The target is a cupin from Acidobacteriota. Its binding site is a largely hydrophobic stretch of β-strands and the loops that adjoin them.

Target sequence: MKDEQNTNKPEWLESLDAVIAAPEHHKVLLENERVRVLDTRITPGASTPVHTHRWSSVLYILGMSNFVRFDADGNVVFDSRTAQGLPPAGTILWSPPLPAHFVKNVGDGEIRVISVELKD

The starting design is a helical minibinder of 89 residues: GKKKLSKEELIEAMAEAMYKVAKEFGVDVDENGYFDVEDVEELKELLVKLVDYLEDELGATPEEIREYFSFLNFKSEEEYEEFMASFIH

Modelled complex:
Amino acid sequence: MKDEQNTNKPEWLESLDAVIAAPEHHKVLLENERVRVLDTRITPGASTPVHTHRWSSVLYILGMSNFVRFDADGNVVFDSRTAQGLPPAGTILWSPPLPAHFVKNVGDGEIRVISVELKD
Amino acid sequence: GKKKLSKEELIEAMAEAMYKVAKEFGVDVDENGYFDVEDVEELKELLVKLVDYLEDELGATPEEIREYFSFLNFKSEEEYEEFMASFIH
């Protein structure tokens, strides 16, 4: 069967795709040949499973909370509590593809982001 | 012949596109490019239409779209890079 992306690198294993590996946190709102739109939610205290995002995306922040990002081995890569602040609701951001990682919500609010993943 | 927009011209065109698309959804965009959409389905439709417009009407590549949103969200280059590092690493 033909590879959908003509890319099948180890860090983009299908089993680690955000929707496959972390289905409770990533709901598909729309998918076609050009885009996949995700509704991402991480409730206070929750950690996602290890997953990837293979495409670049445009993000809209519906809600943000302090979080800790870990690499696949569980090393801390980023702790938002050390940053100058969190992006407010209504912020639009761009994200590159993200290799294997997981995120823990260490704040009091729900992290909720709508992303438009750009397949080309 | 295609005519390539300069970086500054493309940024301006994408800013205009954001206002134009948001206006079609009855959504106000402030002077910093922020807007508030309460309905997730409407937000999804707005975002998809915005991306489609940037690609189809302006001919922006994913790289140029990336550059625009990086520009839009700068308070400083260091601050943006520090935050976005959590998505890269």
């Amino acid at each position: 069967m033909k590879d959908e992306q003509n890319t099948n690198k180890p860090e983009w294993l299908e089993s680690l795709d955000a929707v496959i590996a972390a289905p409770e946190h990533h709901k598909v709102l729309l998918e076609n040949e050009r885009v996949r739109v995700l509704d991402t939610r991480i409730t206070p205290g929750a950690s996602t499973p290890v997953h990837t995002h293979r495409w670049s995306s445009v993000l809209y922040i519906l809600g943000m909370s302090n979080f800790v990002r870990f690499d696949a081995d569980g090393n801390v890569v980023f702790d938002s509590r050390t940053a100058q602040g969190l992006p407010p609701a209504g912020t639009i951001l761009w994200s590159p593809p993200l290799p294997a990682h997981f995120v823990k919500n260490v704040g009091d609010g729900e992290i909720r982001v709508i992303s438009v993943e750009l397949k080309d | 012949g295609k005519k390539k927009l300069s970086k500054e011209e493309l940024i301006e065109a994408m800013a205009e596109a954001m206002y134009k698309v948001a206006k079609e959804f009855g959504v106000d965009v402030d002077e910093n490019g922020y807007f508030d959409v309460e309905d997730v389905e409407e937000l999804k439709e707005l975002l998809v239409k915005l991306v489609d417009y940037l690609e189809d009407e302006l001919g922006a590549t994913p790289e140029e779209i990336r550059e625009y949103f990086s520009f839009l969200n700068f308070k400083s280059e260091e601050e943006y890079e520090e935050f976005m590092a959590s998505f890269i690493h």

In the starting model, binder helix 2 lies across target Tyr60, Val116 and Arg34, helix 3 meets target Ile92 and Trp94, and helix 4 reaches target Phe67 and Phe78. All structures and binding effects here are computational predictions, not experimental measurements. Each mutant is made from and compared with the baseline, the best design so far.

## Mutant 1

F35L/D52H/N73S/S86I ranks far worse. It yields no reliable pose, so its new contacts are unknown. In the baseline, binder Phe35 lies against target Tyr60 and Ile92, Asp52 pairs with target Arg34, Asn73 hydrogen-bonds to the target Ile92 backbone, and Ser86 touches target Phe67 and Phe78. Disturbing any of these could contribute.

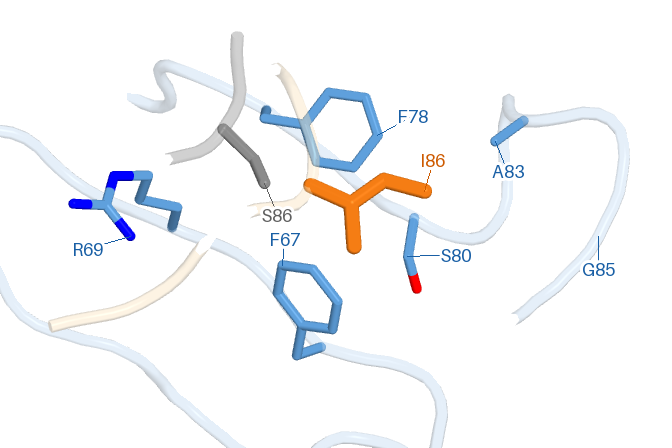
S86I overlaid on the baseline pose, with the old side chain gray, the new one orange and target residues, including Phe67 and Phe78, blue. Here and below, any dashes link polar atoms that lie close in one sampled model; some don't hold up in repeat predictions, and the text doesn't count them.

## Mutant 2

D52M ranks better and becomes the baseline. On helix 2, a salt bridge to target Arg34 gives way to packing against the same residue, plausibly along its aliphatic stem. Elsewhere, binder Phe87 loses a backbone hydrogen bond to target Arg69.

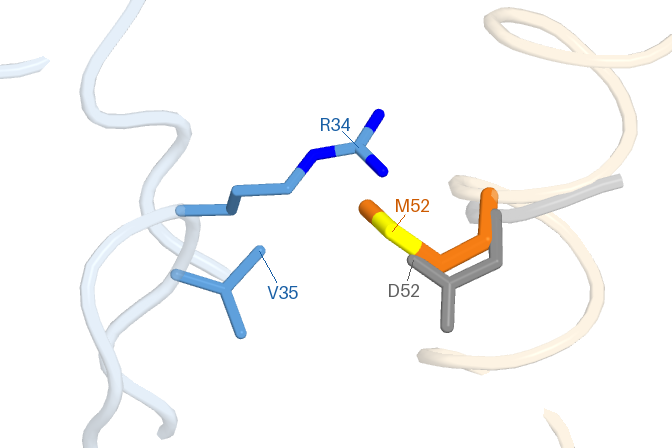
D52M beside target Arg34 and Val35.

## Mutant 3

With D36S/V37T/M52D/H89Q, the design ranks far worse. The salt bridge to target Arg34 returns, but binder loop residue 37 loses its backbone hydrogen bond to target Tyr60, and Ser36 makes no lasting contact. At the binder's C-terminus, Gln89 keeps none of the histidine's hydrogen bonds to target His51, His53, Ser95 and His101. These effects cannot be separated.

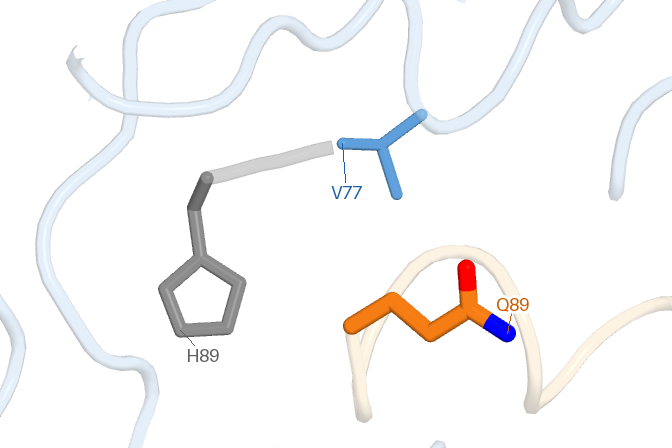
H89Q near target Val77, with the baseline overlaid on the new pose.

## Mutant 4

V48I/P62H/I65Y/I88F ranks far worse. The new residues all reach the target: Ile48 at Leu30 and Val37, His62 at Leu118, and Tyr65 at Val58, Trp94 and Leu118. Binder residue 88 moves from target Met64 and Phe67 to Ser95 and Pro96. However, binder Phe35 and Val37 lose interactions with target Tyr60, suggesting that the added bulk shifts the binder.

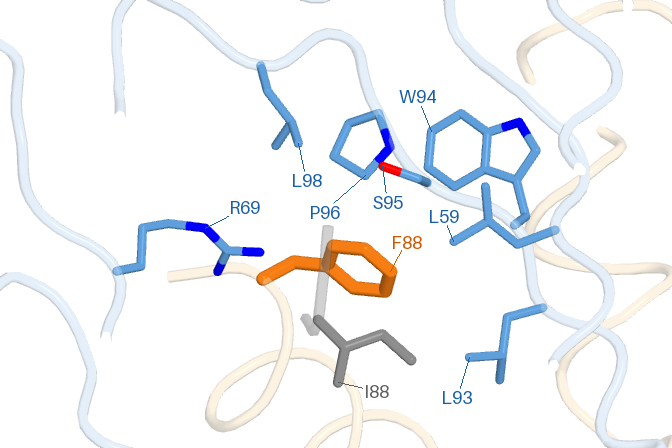
I88F near target Ser95 and Pro96, with the baseline overlaid on the new pose.

## Mutant 5

F87L ranks about the same and is not kept. The helix 4 phenylalanine rests on target Pro96 and Leu98, whereas leucine finds no stable partner, so that packing appears dispensable.

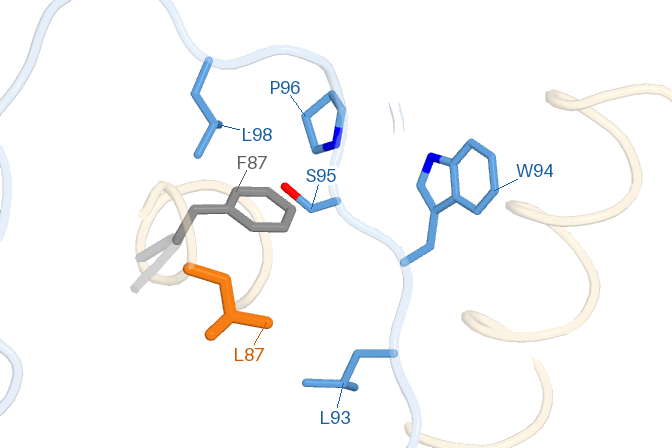
F87L near target Pro96 and Leu98.

## Mutant 6

I11V/S70I ranks better, and both substitutions carry forward. Position 11, on helix 1, stays off the interface. On helix 3, Ile70 reaches target Trp94, which serine did not. Binder Tyr80 also gains that indole and Phe87 meets target Phe67 and Pro87, while helix 2 loses some packing. Better burial of the tryptophan is a likely explanation, although S70I is not tested alone.

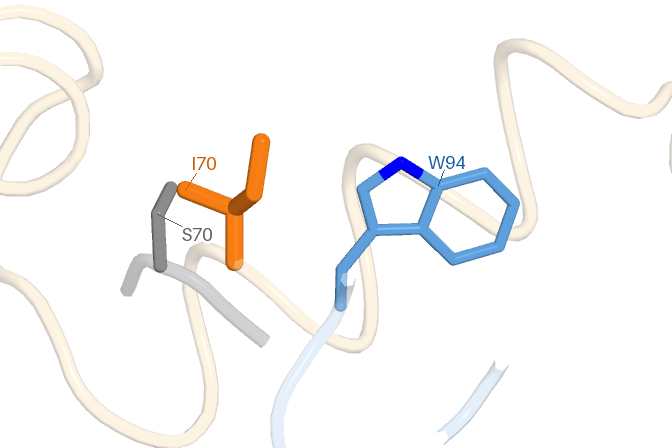
S70I beside target Trp94.

## Mutant 7

H89Q leaves the ranking essentially unchanged, and the baseline stands. In this model the terminal histidine only grazes target Arg69 and Val77, so little seems lost when glutamine makes no persistent contact.

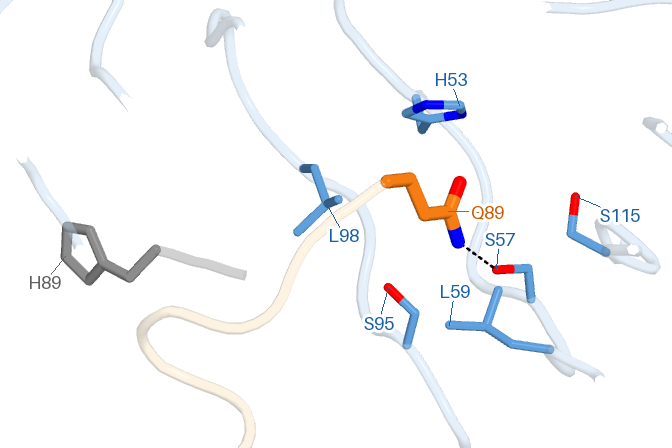
H89Q near target His53, Leu59 and Ser95, with the baseline overlaid on the new pose.

## Mutant 8

F83Y ranks about level with the baseline and is not adopted. Either ring on helix 4 lies against target Leu93, and the hydroxyl brings no evident benefit.

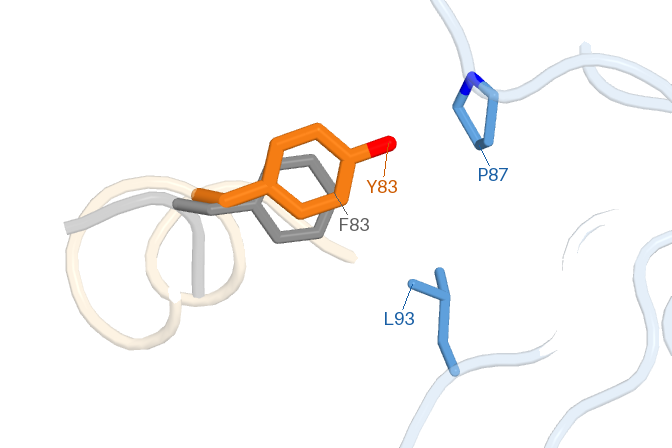
F83Y beside target Pro87 and Leu93.

## Mutant 9

The L47K mutant ranks far worse. Binder Leu47, in the middle of helix 2, sits against target Tyr60 and Val116, and with lysine the binder cannot be placed with confidence. The probable cause is the cost of burying a charge on a nonpolar surface.

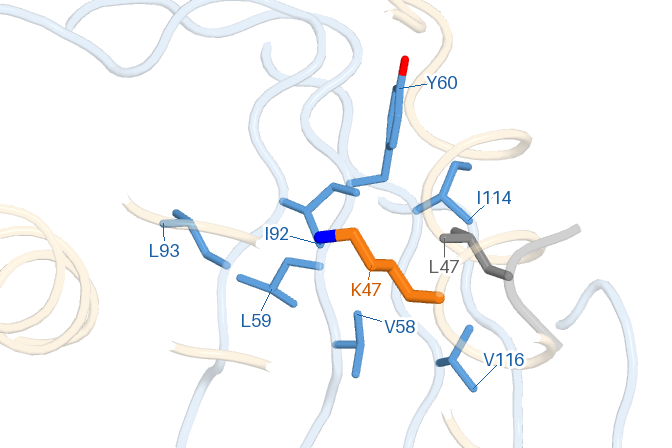
L47K overlaid on the baseline pose, near target Tyr60, Ile114 and Val116.

## Mutant 10

A13I/Y34G/A85G/H89Q ranks better and is the new baseline. Binder positions 13 and 85 remain out of contact. Gly34 gives up the tyrosine's packing against target Thr91, and the neighboring binder loop loses contacts with target Tyr60 and Ile92. Meanwhile, the Gln89 backbone hydrogen-bonds to target His101, and binder Ile65 gains target Trp94. H89Q alone is neutral in mutant 7, and no single substitution can be credited.

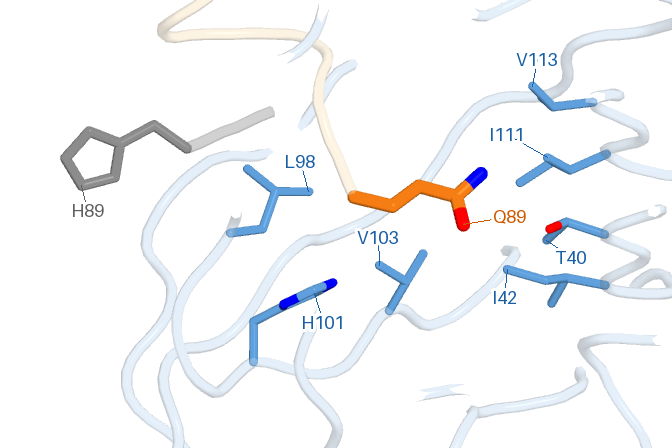
H89Q near target His101 and Val103, with the previous baseline overlaid on the new pose.

## Mutant 11

I88P ranks about the same, so isoleucine stays. In the binder's tail, Ile88 touches target Ser95 and Leu98 and makes a backbone hydrogen bond to target Arg69. Proline settles instead against target Met64, Phe67 and Ile111, apparently an even trade.

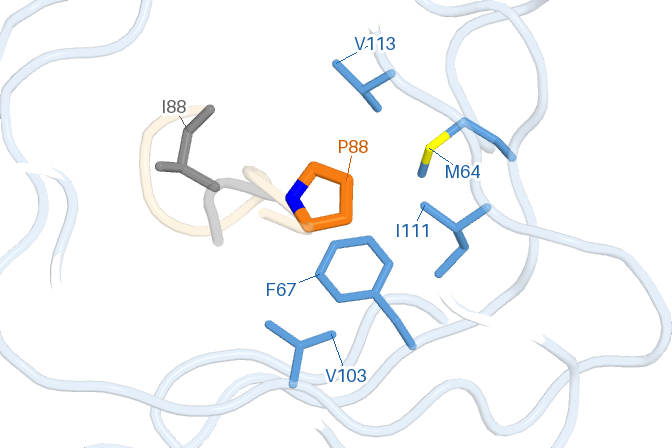
I88P near target Met64, Phe67 and Ile111, with the baseline overlaid on the new pose.

## Mutant 12

E55V/D56Q ranks far worse. Both original helix 2 residues form salt bridges with target Arg34, and the mutant has no dependable pose. With Met52 already present, no acidic partner of that arginine remains, which may explain the drop. Whether one acid would suffice is untested.

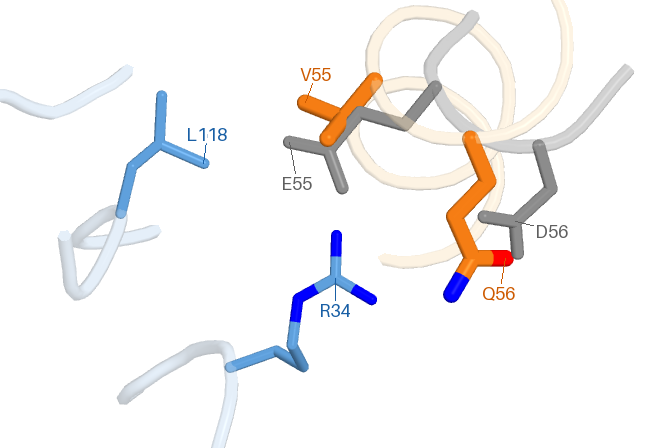
E55V/D56Q near target Arg34 and Leu118.

## Mutant 13

M52D/I88P makes no clear difference to the ranking and is not kept. Binder Asp52 restores its salt bridge to target Arg34, while Pro88 contacts target Met64, Phe67 and Val103. Since I88P alone is also neutral, the earlier advantage of methionine seems to depend on the surrounding sequence.

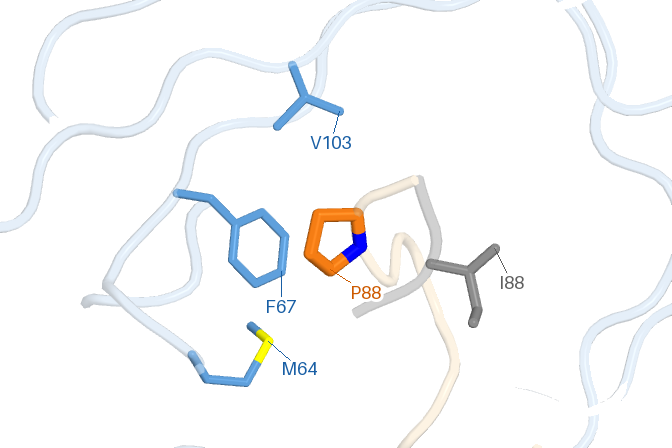
I88P near target Met64, Phe67 and Val103, with the baseline overlaid on the new pose.

## Mutant 14

V48M/I70L/S86E/F87Y ranks worse. Binder Met48 fits more closely against target Leu30, Val35 and Val37, Glu86 keeps target Phe78, and residue 87 moves from target Phe67, Leu86 and Pro87 to Arg69, Pro96 and Leu98. Binder positions 65, 70 and 80 all lose their packing against target Trp94. Uncovering that ring is a plausible cause, though no substitution is isolated.

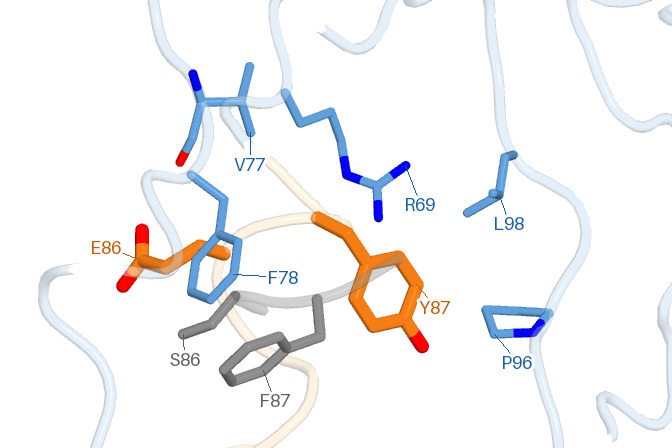
S86E/F87Y near target Arg69, Phe78 and Pro96, with the baseline overlaid on the new pose.

## Mutant 15

I65L/S86G ranks on a par with the baseline, which is retained. Leucine preserves the helix 3 contact with target Trp94. Glycine only brushes target Phe78, and binder Asn32 gains a hydrogen bond to the target Ala89 backbone.

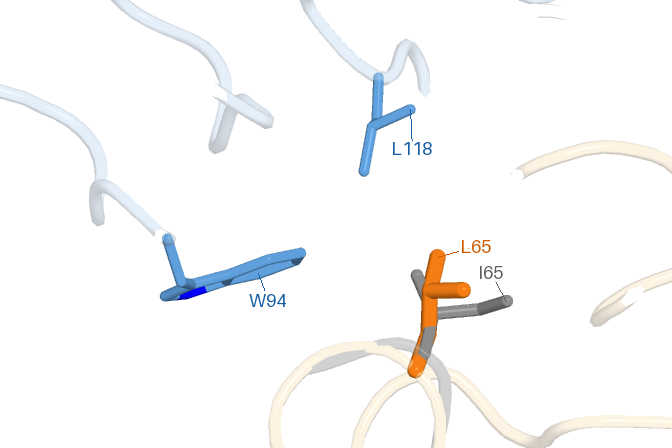
I65L beside target Trp94 and Leu118.

## Mutant 16

On the current baseline, F87L ranks about the same and is not adopted. The ring's contacts with target Phe67, Leu86 and Pro87 give way to a backbone hydrogen bond to target Arg69. Again, an aromatic residue appears optional here.

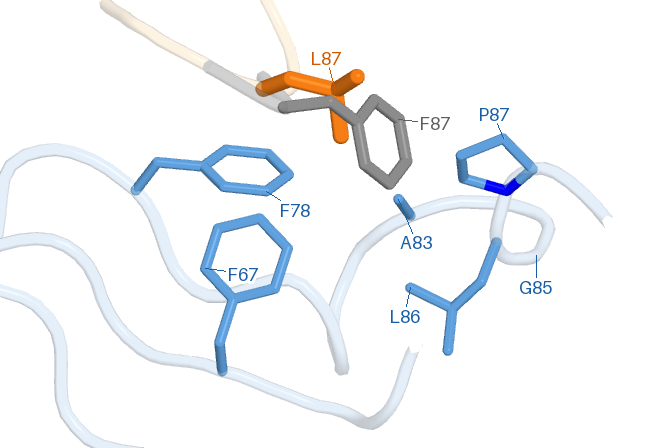
F87L near target Phe67, Leu86 and Pro87.

## Mutant 17

A15F scarcely moves the ranking, and alanine stays. Neither side chain at this helix 1 position engages the target, consistent with the lack of effect.

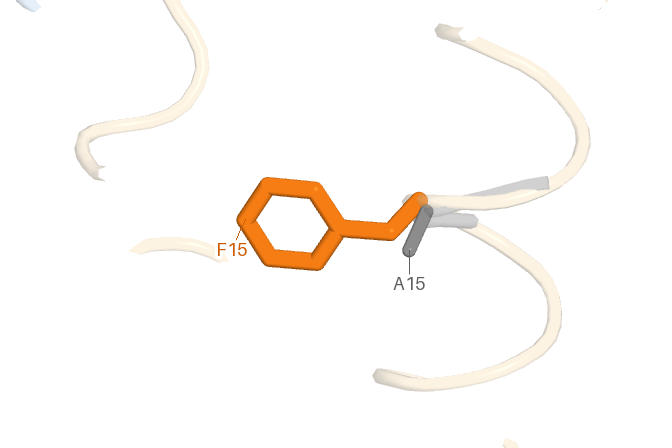
A15F, with no target residue close enough to be drawn.

## Mutant 18

K44V ranks about the same and is not carried forward. On helix 2, valine keeps the lysine's contact with target Val37 but not Leu29, and binder Leu43 loses target Leu62 and Ile114. The interface seems to tolerate these losses.

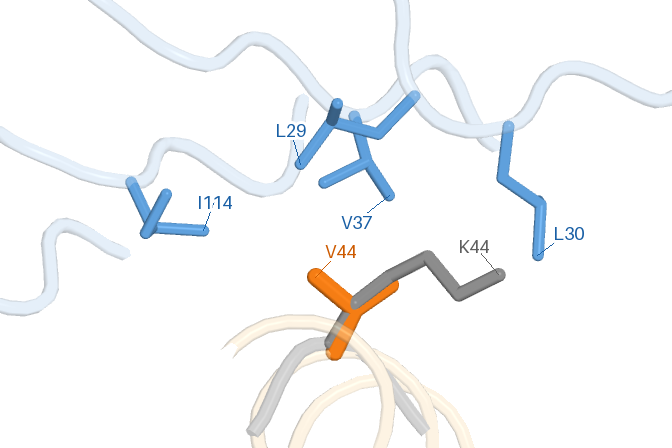
K44V near target Leu29, Val37 and Ile114.

## Mutant 19

S86G/I88P ranks roughly level, leaving the baseline in place. Binder Gly86 skims target Phe67 and Phe78, while residue 88 exchanges target Arg69, Ser95 and Leu98 for Met64, Phe67 and Ile111. The tail appears to have several comparable arrangements.

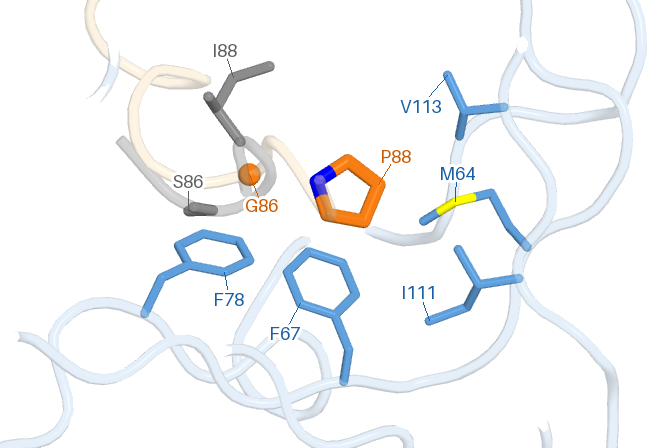
S86G/I88P near target Met64, Phe67 and Phe78, with the baseline overlaid on the new pose.

## Best design

Mutant 10 is the best overall and ranks far better than the start. It carries I11V/A13I/Y34G/D52M/S70I/A85G/H89Q, and its interface is predicted with confidence.

Final sequence: GKKKLSKEELVEIMAEAMYKVAKEFGVDVDENGGFDVEDVEELKELLVKLVMYLEDELGATPEEIREYFIFLNFKSEEEYEEFMGSFIQ

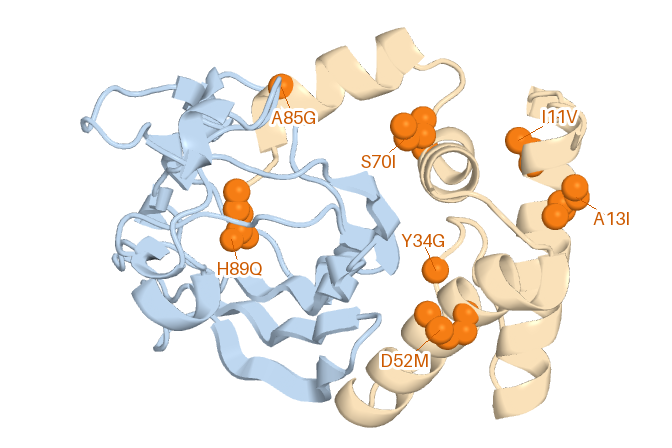
The final complex, with the target pale blue, the binder pale orange and side chains that differ from the start as orange spheres.

## What the predictions favor

On helix 2, the predictions favor a nonpolar face of Leu43, Leu47 and Val51 over target Tyr60, Leu62, Ile114, Val116 and Leu118, with the clearest evidence for Leu47. They also favor acidic side chains at binder positions 55 and 56, opposite target Arg34. Alongside these, methionine at position 52 matches or improves on aspartate, depending on the background.

Target Trp94 appears best covered by hydrophobic residues, here binder Ile65, Phe69, Ile70 and Tyr80, with leucine tolerated at position 65. The best design also keeps hydrogen bonds from the binder Phe35 backbone to target Tyr60 and from binder Asn73 to the target Ile92 backbone, though neither is tested alone. Binder positions 44, 83 and 87 to 89 accept the single substitutions tried.

The models argue against placing lysine at binder position 47, removing both acids at 55 and 56, and combining substitutions that uncover target Trp94 or add bulk at several interface positions at once.